The target was an anti-anti-sigma factor from Ilumatobacter.

Target sequence: MSPLGRIRERGDGTTVVDLDGDADLGALPTLHQLLTRAVDRATNVVLVDLDGLTVLDDAALGLVIGAAAAARRRGVELRLVCTEPRRRERLADTRLDQIVPVDDRTTH

Starting nanobody, numbered sequentially along the chain: QVQLVESGGGLVQAEGSLRLSCLVSGDTSNVFSMGWYRQAPGKQREFVARIWNDGETNYADSVRGRFTISKDNSKKTLYLQMGSLQPEDTAVYYCRLSKNRDYWGQGTQVTVSS

This is the structural model for those sequences.
Amino acid sequence: MSPLGRIRERGDGTTVVDLDGDADLGALPTLHQLLTRAVDRATNVVLVDLDGLTVLDDAALGLVIGAAAAARRRGVELRLVCTEPRRRERLADTRLDQIVPVDDRTTH
Amino acid sequence: QVQLVESGGGLVQAEGSLRLSCLVSGDTSNVFSMGWYRQAPGKQREFVARIWNDGETNYADSVRGRFTISKDNSKKTLYLQMGSLQPEDTAVYYCRLSKNRDYWGQGTQVTVSS
Repeated sequence: MSPLGRIRERGDGTTVVDLDGDADLGALPTLHQLLTRAVDRATNVVLVDLDGLTVLDDAALGLVIGAAAAARRRGVELRLVCTEPRRRERLADTRLDQIVPVDDRTTH
Repeated sequence: QVQLVESGGGLVQAEGSLRLSCLVSGDTSNVFSMGWYRQAPGKQREFVARIWNDGETNYADSVRGRFTISKDNSKKTLYLQMGSLQPEDTAVYYCRLSKNRDYWGQGTQVTVSS
């Protein structure tokens, strides 16, 4: 089974989810598992890095929103990383960036 | 743009109390949360407390019950009330504001002597 991404820990206590490839309908179970595991491991912040994705369907965005809510219940802040201008515009147009913070870099 | 300026740090004896302030200037629309972090010499910066925009709070285990985070939106000020201070609380304390990106203050030194 090809991984959609991986989870890594930064030295500052942040859990990072590096996504790669297509987050479409067929990838939803894998995406859900990655997000759930990352939220469960995090103590402070989860960064979900969208920059490696070629495809990001609306259903996958729904999973991200759900993960942010689950993180919040644990006192964890979930943030997105998105540097692609068109994708950032999509997130702004749908007002998702008012629900989940969107960073333009992974290097904080 | 947002700027954060911490104040209220200083030298205090063990078991003492201190209140830190963080004055926020600039555009405070769409803030998700604010918080306090600290960095002791030779250590990585660590989470201390967070207050979400709706008022819910979270604390690191090491400060729960001793520290209280609060905010005053009319004064654009975030507070950290620190009680029962110990030498291990000695650090530079930073204010953080979570918006479309992270904003950080320059820090204020807290030194707790025995």

Every structure and binding effect described here was predicted by computation rather than measured.

## Variant 1

Phe32Tyr, Glu56Ile and Arg101Thr together gave what was expected to be a much weaker binder than the starting design, which served as the reference. Phe32 in CDR1 had rested against the target's Gln98, Ile99, Val100 and Pro101. Glu56 in CDR2 had formed a salt bridge with target Arg72, while Arg101 in CDR3 only grazed target Arg79 and Asp103. The variant could not be placed reliably on the target, and no single change could be blamed.

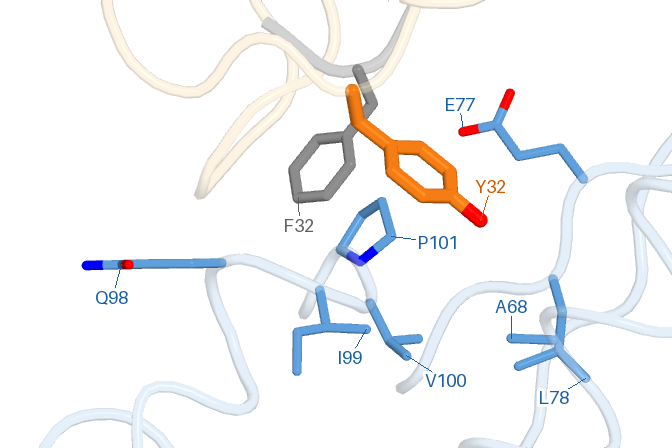
Phe32Tyr beside target Gln98 to Pro101, with the old side chain in gray, the new one in orange and target residues in blue. Only one of the repeated predictions is pictured each time, with dashes for its possible hydrogen bonds; the text goes by what most predictions agree on, which may be fewer bonds.

## Variant 2

With Trp52Asp in CDR2, the nanobody was expected to be a far weaker binder. The indole ring had lain against the target's Arg72, Val76 and Glu77, and no dependable binding position emerged without it. Aspartate offers little surface for packing, and its charge may have been unwelcome near Glu77.

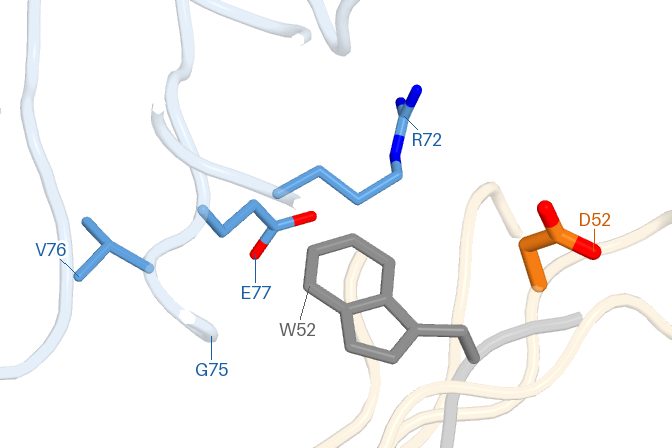
Trp52Asp with target Arg72, Val76 and Glu77.

## Variant 3

Ser98Gly in CDR3 was expected to make a much weaker binder. The serine had hydrogen-bonded to the target's Glu77 and Arg79, both on strands. Glycine lacks the hydroxyl and loosens the backbone, either of which could explain why the modelled complex became uncertain.

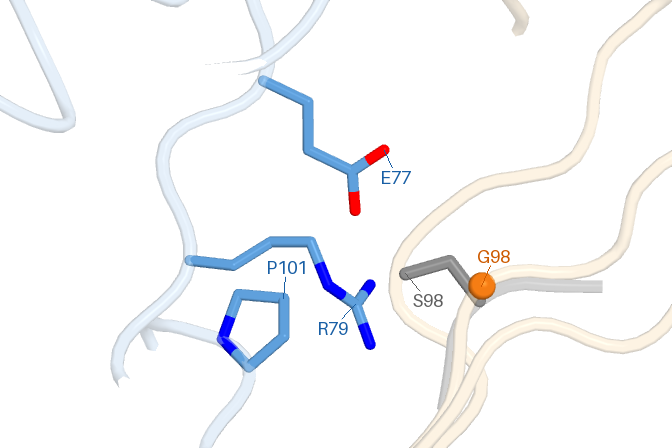
Ser98Gly with target Glu77 and Arg79.

## Variant 4

Combining Phe32Trp, Ser33Tyr and Trp52Glu led to a prediction of a far weaker binder, with no trustworthy placement. Larger rings replaced both Phe32, on the target's Gln98 to Pro101 stretch, and Ser33, which had just brushed target Glu77. Position 52 again traded its ring for an acid, which alone might have accounted for the result.

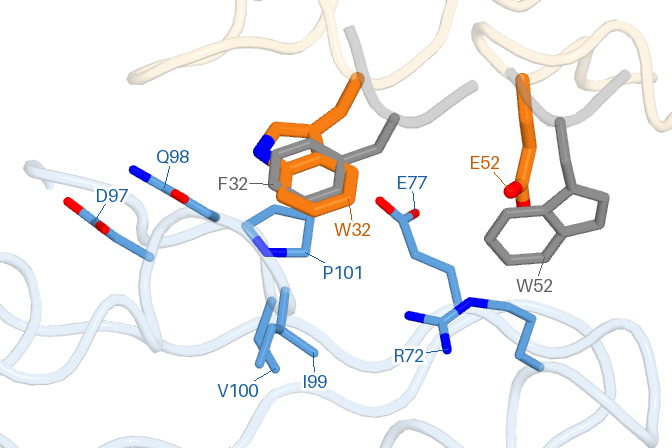
Phe32Trp and Trp52Glu with target Arg72, Glu77 and Gln98 to Pro101.

## Variant 5

Phe32Leu alone was expected to yield a much weaker binder. Leucine kept the position hydrophobic, yet the nanobody no longer settled convincingly on the target. The surface from Gln98 to Pro101 apparently needed the reach or flat face of the phenyl ring.

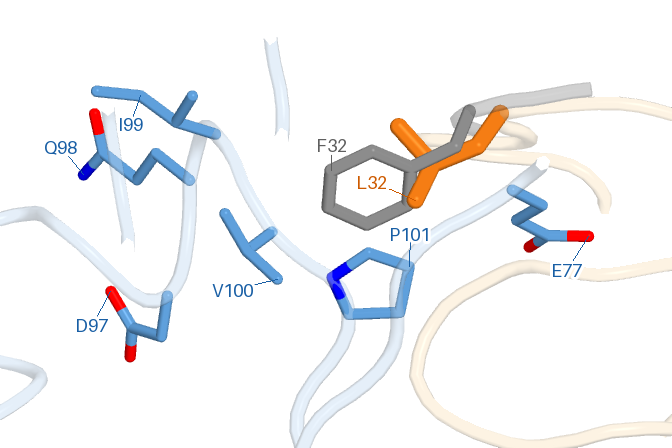
Phe32Leu with target Gln98, Ile99, Val100 and Pro101.

## Variant 6

A far weaker binder was expected from Trp52Phe, Asp54Ser and Asn100Met. The changes shrank the ring against target Arg72, Val76 and Glu77, removed Asp54's salt bridge to Arg72, and replaced a CDR3 residue in only marginal contact. The binding position became unclear, plausibly because the hold on Arg72 was disturbed twice, though the effects were not separable.

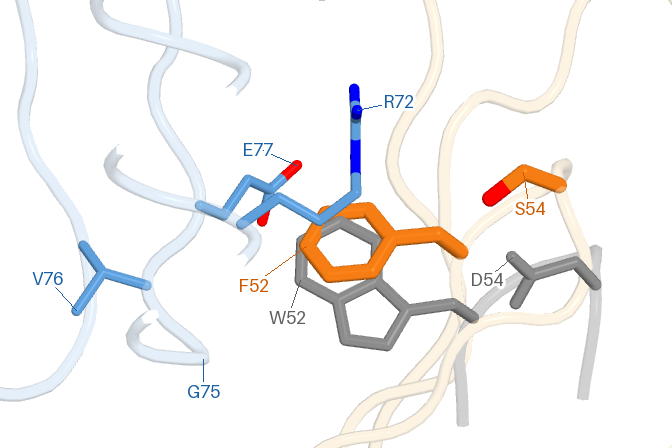
Trp52Phe and Asp54Ser with target Arg72, Val76 and Glu77.

## Variant 7

The Ser98Leu variant was expected to be a much weaker binder and had no reliable modelled fit. Leucine's side chain cannot reproduce the serine's hydrogen bonds to target Glu77 and Arg79, and it probably put nonpolar bulk among those charges.

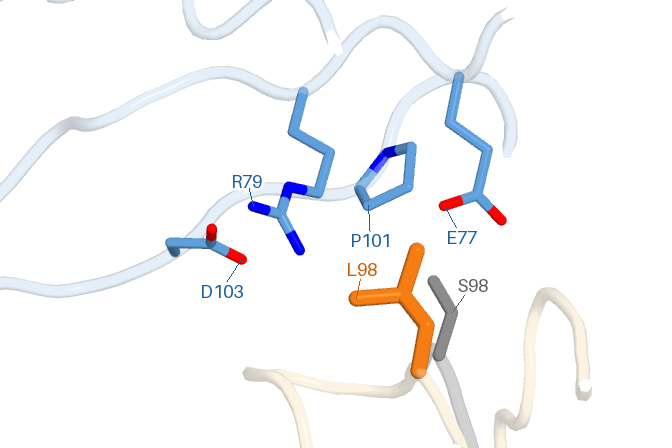
Ser98Leu with target Glu77, Arg79 and Pro101.

## Variant 8

For Phe32Pro, the expectation was a far weaker binder. The phenyl ring's contact with target Gln98 to Pro101 gave way to an unresolved binding arrangement. Like leucine, proline presumably covered that patch poorly, and it may also have bent CDR1.

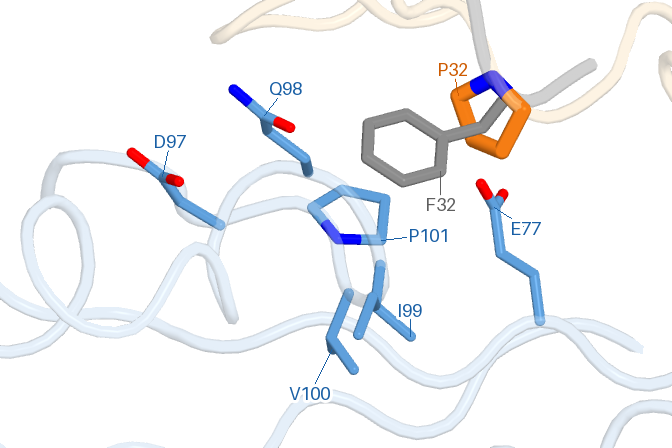
Phe32Pro with target Gln98 to Pro101.

## Variant 9

Ser98Tyr was expected to produce a much weaker binder, again without a credible placement. Tyrosine has a hydroxyl, but holds it far from the backbone on a large ring. Taken with glycine and leucine, this suggested that target Glu77 and Arg79 called for a partner both small and polar.

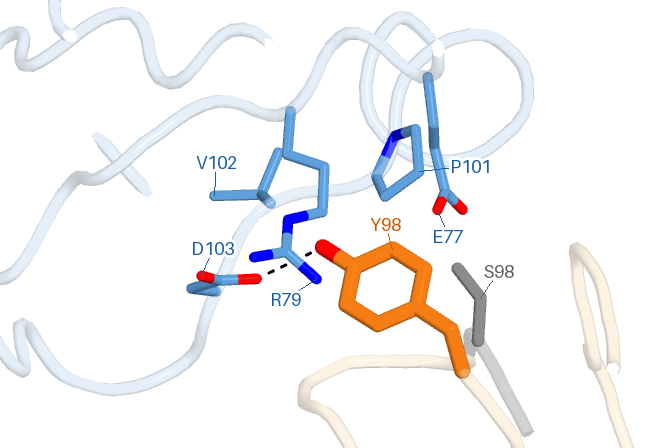
Ser98Tyr with target Glu77, Arg79 and Pro101.

## Variant 10

With Ser33Asn in CDR1, the nanobody was expected to be a stronger binder. Serine had scarcely reached the target's Glu77, whereas asparagine hydrogen-bonded to it. The slightly longer side chain probably brought its amide within range of the carboxylate. This variant became the reference.

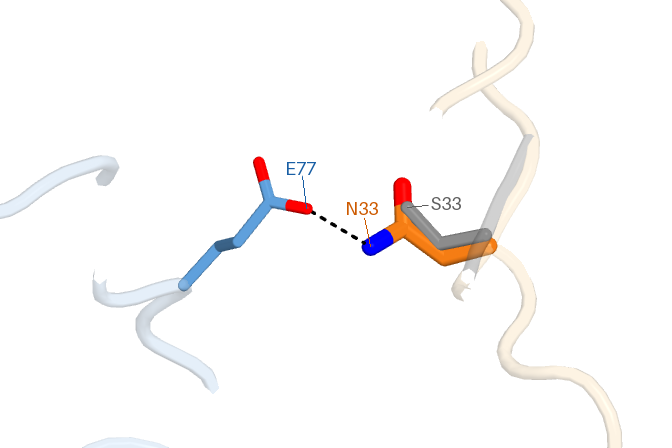
Ser33Asn with target Glu77.

## Variant 11

Arg50Asp, Glu56Phe and Asp102Gly, made on the Asn33 reference, were expected to give a far weaker binder. Arg50 in CDR2 had hydrogen-bonded to target Asn44 and the backbone of Gly75. Glu56 and the CDR3 residue Asp102 had formed salt bridges with target Arg72 and Arg79, respectively. None of the replacements could reproduce those interactions, and the variant's placement was uncertain, but each change's share was unknown.

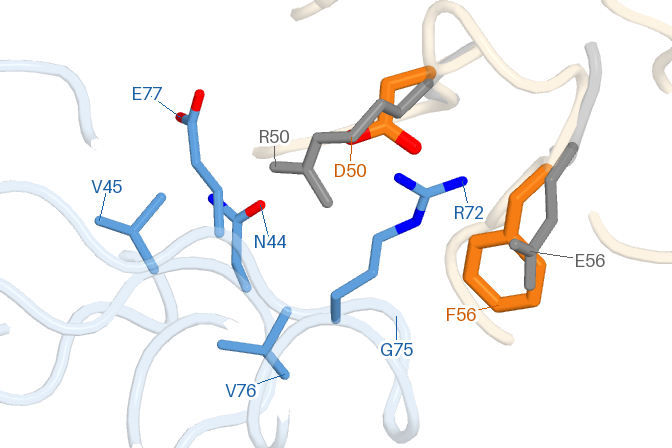
Arg50Asp and Glu56Phe, laid onto the earlier design's pose, with target Asn44, Arg72 and Gly75.

## Variant 12

The variant carrying Asn58Lys, Ser98Val and Arg101Glu was expected to be a much weaker binder. Asn58 in CDR2 had sat against target Gly75, and Arg101 had been at the fringe of the interface. No dependable complex emerged. Losing Ser98's hydrogen bonds fitted the earlier results at that position, though the other changes may have contributed.

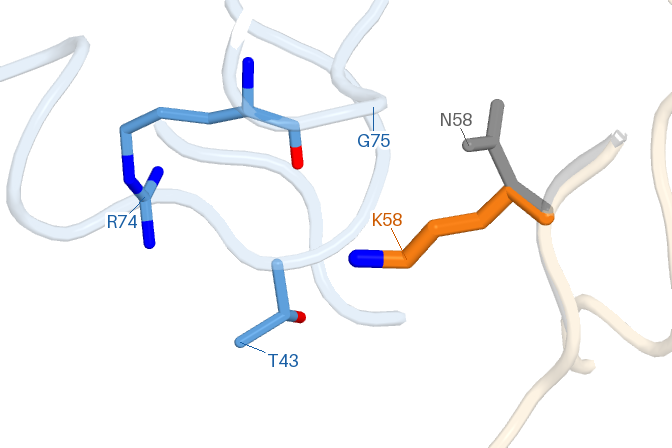
Asn58Lys, laid onto the earlier design's pose, with target Thr43, Arg74 and Gly75.

## Variant 13

On its own, Arg101Tyr was expected to make a far weaker binder, and it left the binding position in doubt. Arginine had made only glancing contact with target Arg79 and Asp103, so direct contacts did not explain a loss this large. Its positive charge may have mattered near the acidic Asp103.

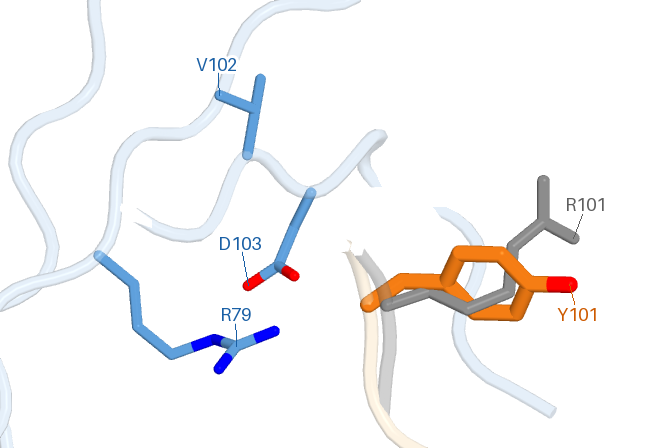
Arg101Tyr, laid onto the earlier design's pose, with target Arg79, Val102 and Asp103.

## Variant 14

From Asn53Ile, Glu56Thr and Asp102Glu came what was expected to be a much stronger binder. Position 53 in CDR2 had no lasting target contact before or after. Thr56 only skimmed target Arg72, where glutamate had made a salt bridge. Glu102 lay against target Arg79 instead of forming a salt bridge, and came near the like-charged target Asp103. These contacts did not readily explain the gain, and this variant alone could not assign the credit. All three changes joined Asn33 in the new reference.

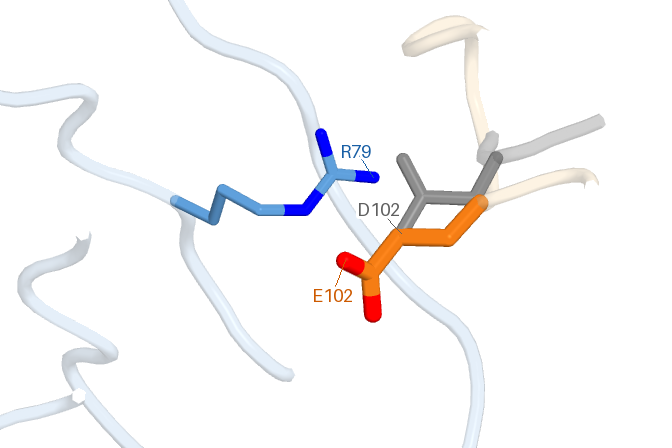
Asp102Glu with target Arg79.

## Variant 15

Together, Asn33Tyr, Arg50Pro and Lys99Gly were expected to give a far weaker binder. Asn33 had hydrogen-bonded to target Glu77, Arg50 to target Asn44 and Gly75, and the backbone of Lys99 in CDR3 to target Arg79. The variant found no convincing fit. Lost side-chain hydrogen bonds and altered backbone flexibility were both plausible causes.

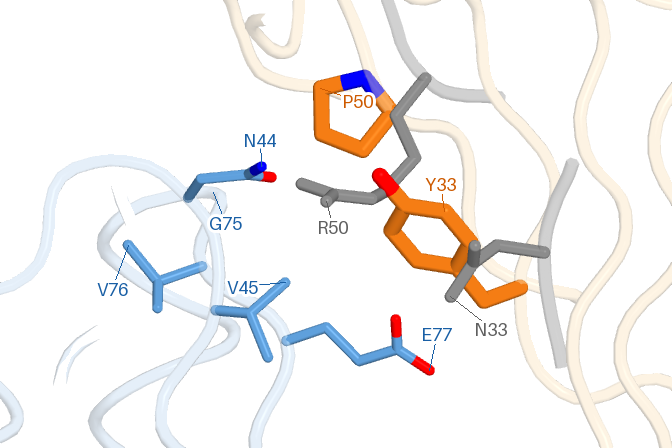
Arg50Pro and Asn33Tyr with target Asn44, Gly75 and Glu77.

## Variant 16

The reversion Glu102Asp was expected to leave a weaker binder. Aspartate regained the salt bridge with target Arg79, but sat close to the negative charge of target Glu77. Glutamate's extra length may have let it lie along Arg79 while avoiding Glu77, despite approaching target Asp103. The comparison suggested that Glu102 supplied part of the gain in variant 14, and it was kept.

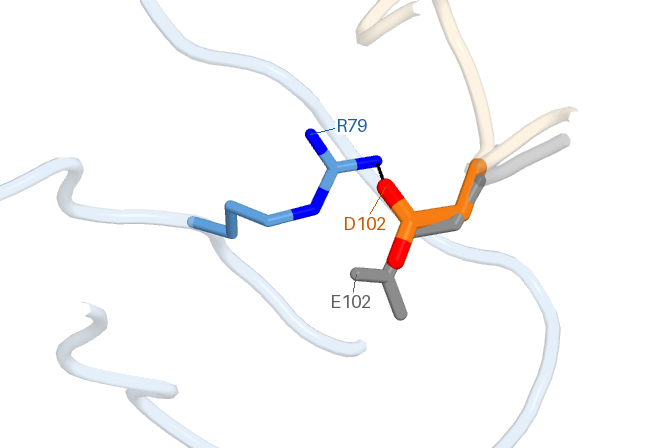
Glu102Asp with target Arg79.

## Variant 17

With Asn33Ala, a much weaker binder was expected. The hydrogen bond to target Glu77 disappeared, and alanine made no lasting contact. A new salt bridge between the nanobody's Arg101 and target Asp104 did not compensate. As with serine, the side chain seemed too short to engage Glu77, and Asn33 was retained.

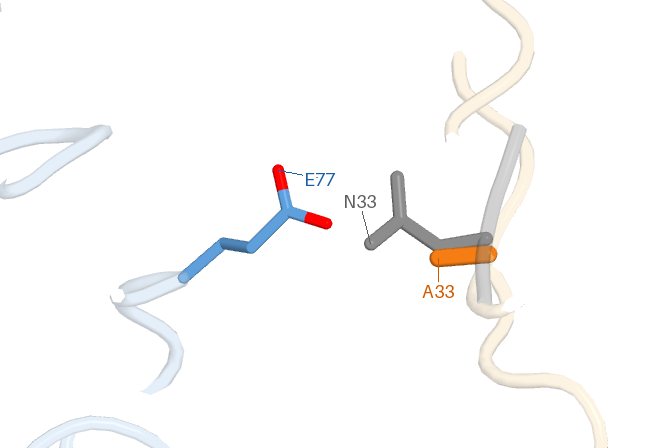
Asn33Ala with target Glu77.

## What the predictions favored

The best design was variant 14, carrying Ser33Asn, Asn53Ile, Glu56Thr and Asp102Glu. It was expected to be a much stronger binder than the start, although its modelled interface was only moderately certain.

Final sequence: QVQLVESGGGLVQAEGSLRLSCLVSGDTSNVFNMGWYRQAPGKQREFVARIWIDGTTNYADSVRGRFTISKDNSKKTLYLQMGSLQPEDTAVYYCRLSKNREYWGQGTQVTVSS

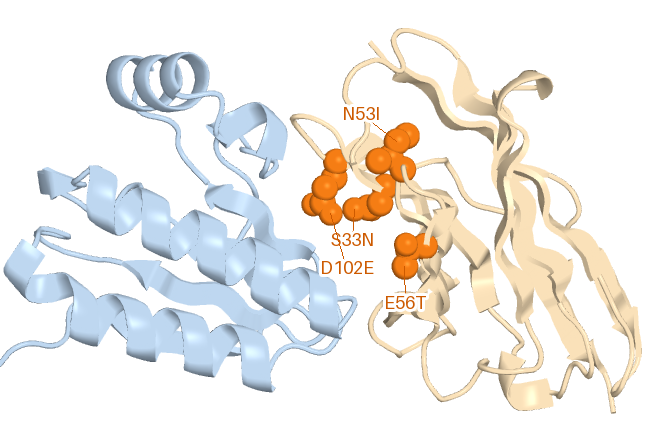
The final complex, with the target in pale blue, the binder in pale orange and side chains that differ from the start as orange spheres.

The predictions favored polar partners of the right length for the target's Glu77 and Arg79. On the nanobody, these were an amide at 33, a small hydroxyl at 98, and glutamate rather than aspartate at 102, supported by Arg96's salt bridge to Glu77 and Lys99's backbone hydrogen bond to Arg79. Aromatic rings were preferred on either side: Phe32 against target Gln98 to Pro101, and Trp52 against target Arg72, Val76 and Glu77.

The best design also kept Asp54 paired with target Arg72, Arg50 bonded to target Asn44 and Gly75, and framework residues Tyr37 and Phe47 against Asn44, though none was tested alone. Glu56's salt bridge appeared dispensable, at least alongside the other changes in variant 14.

The predictions argued against leucine or proline at 32, alanine at 33, an acid at 52, and glycine or bulky side chains at 98. They also argued against replacing Arg101 with tyrosine, however slight the arginine's contact looked.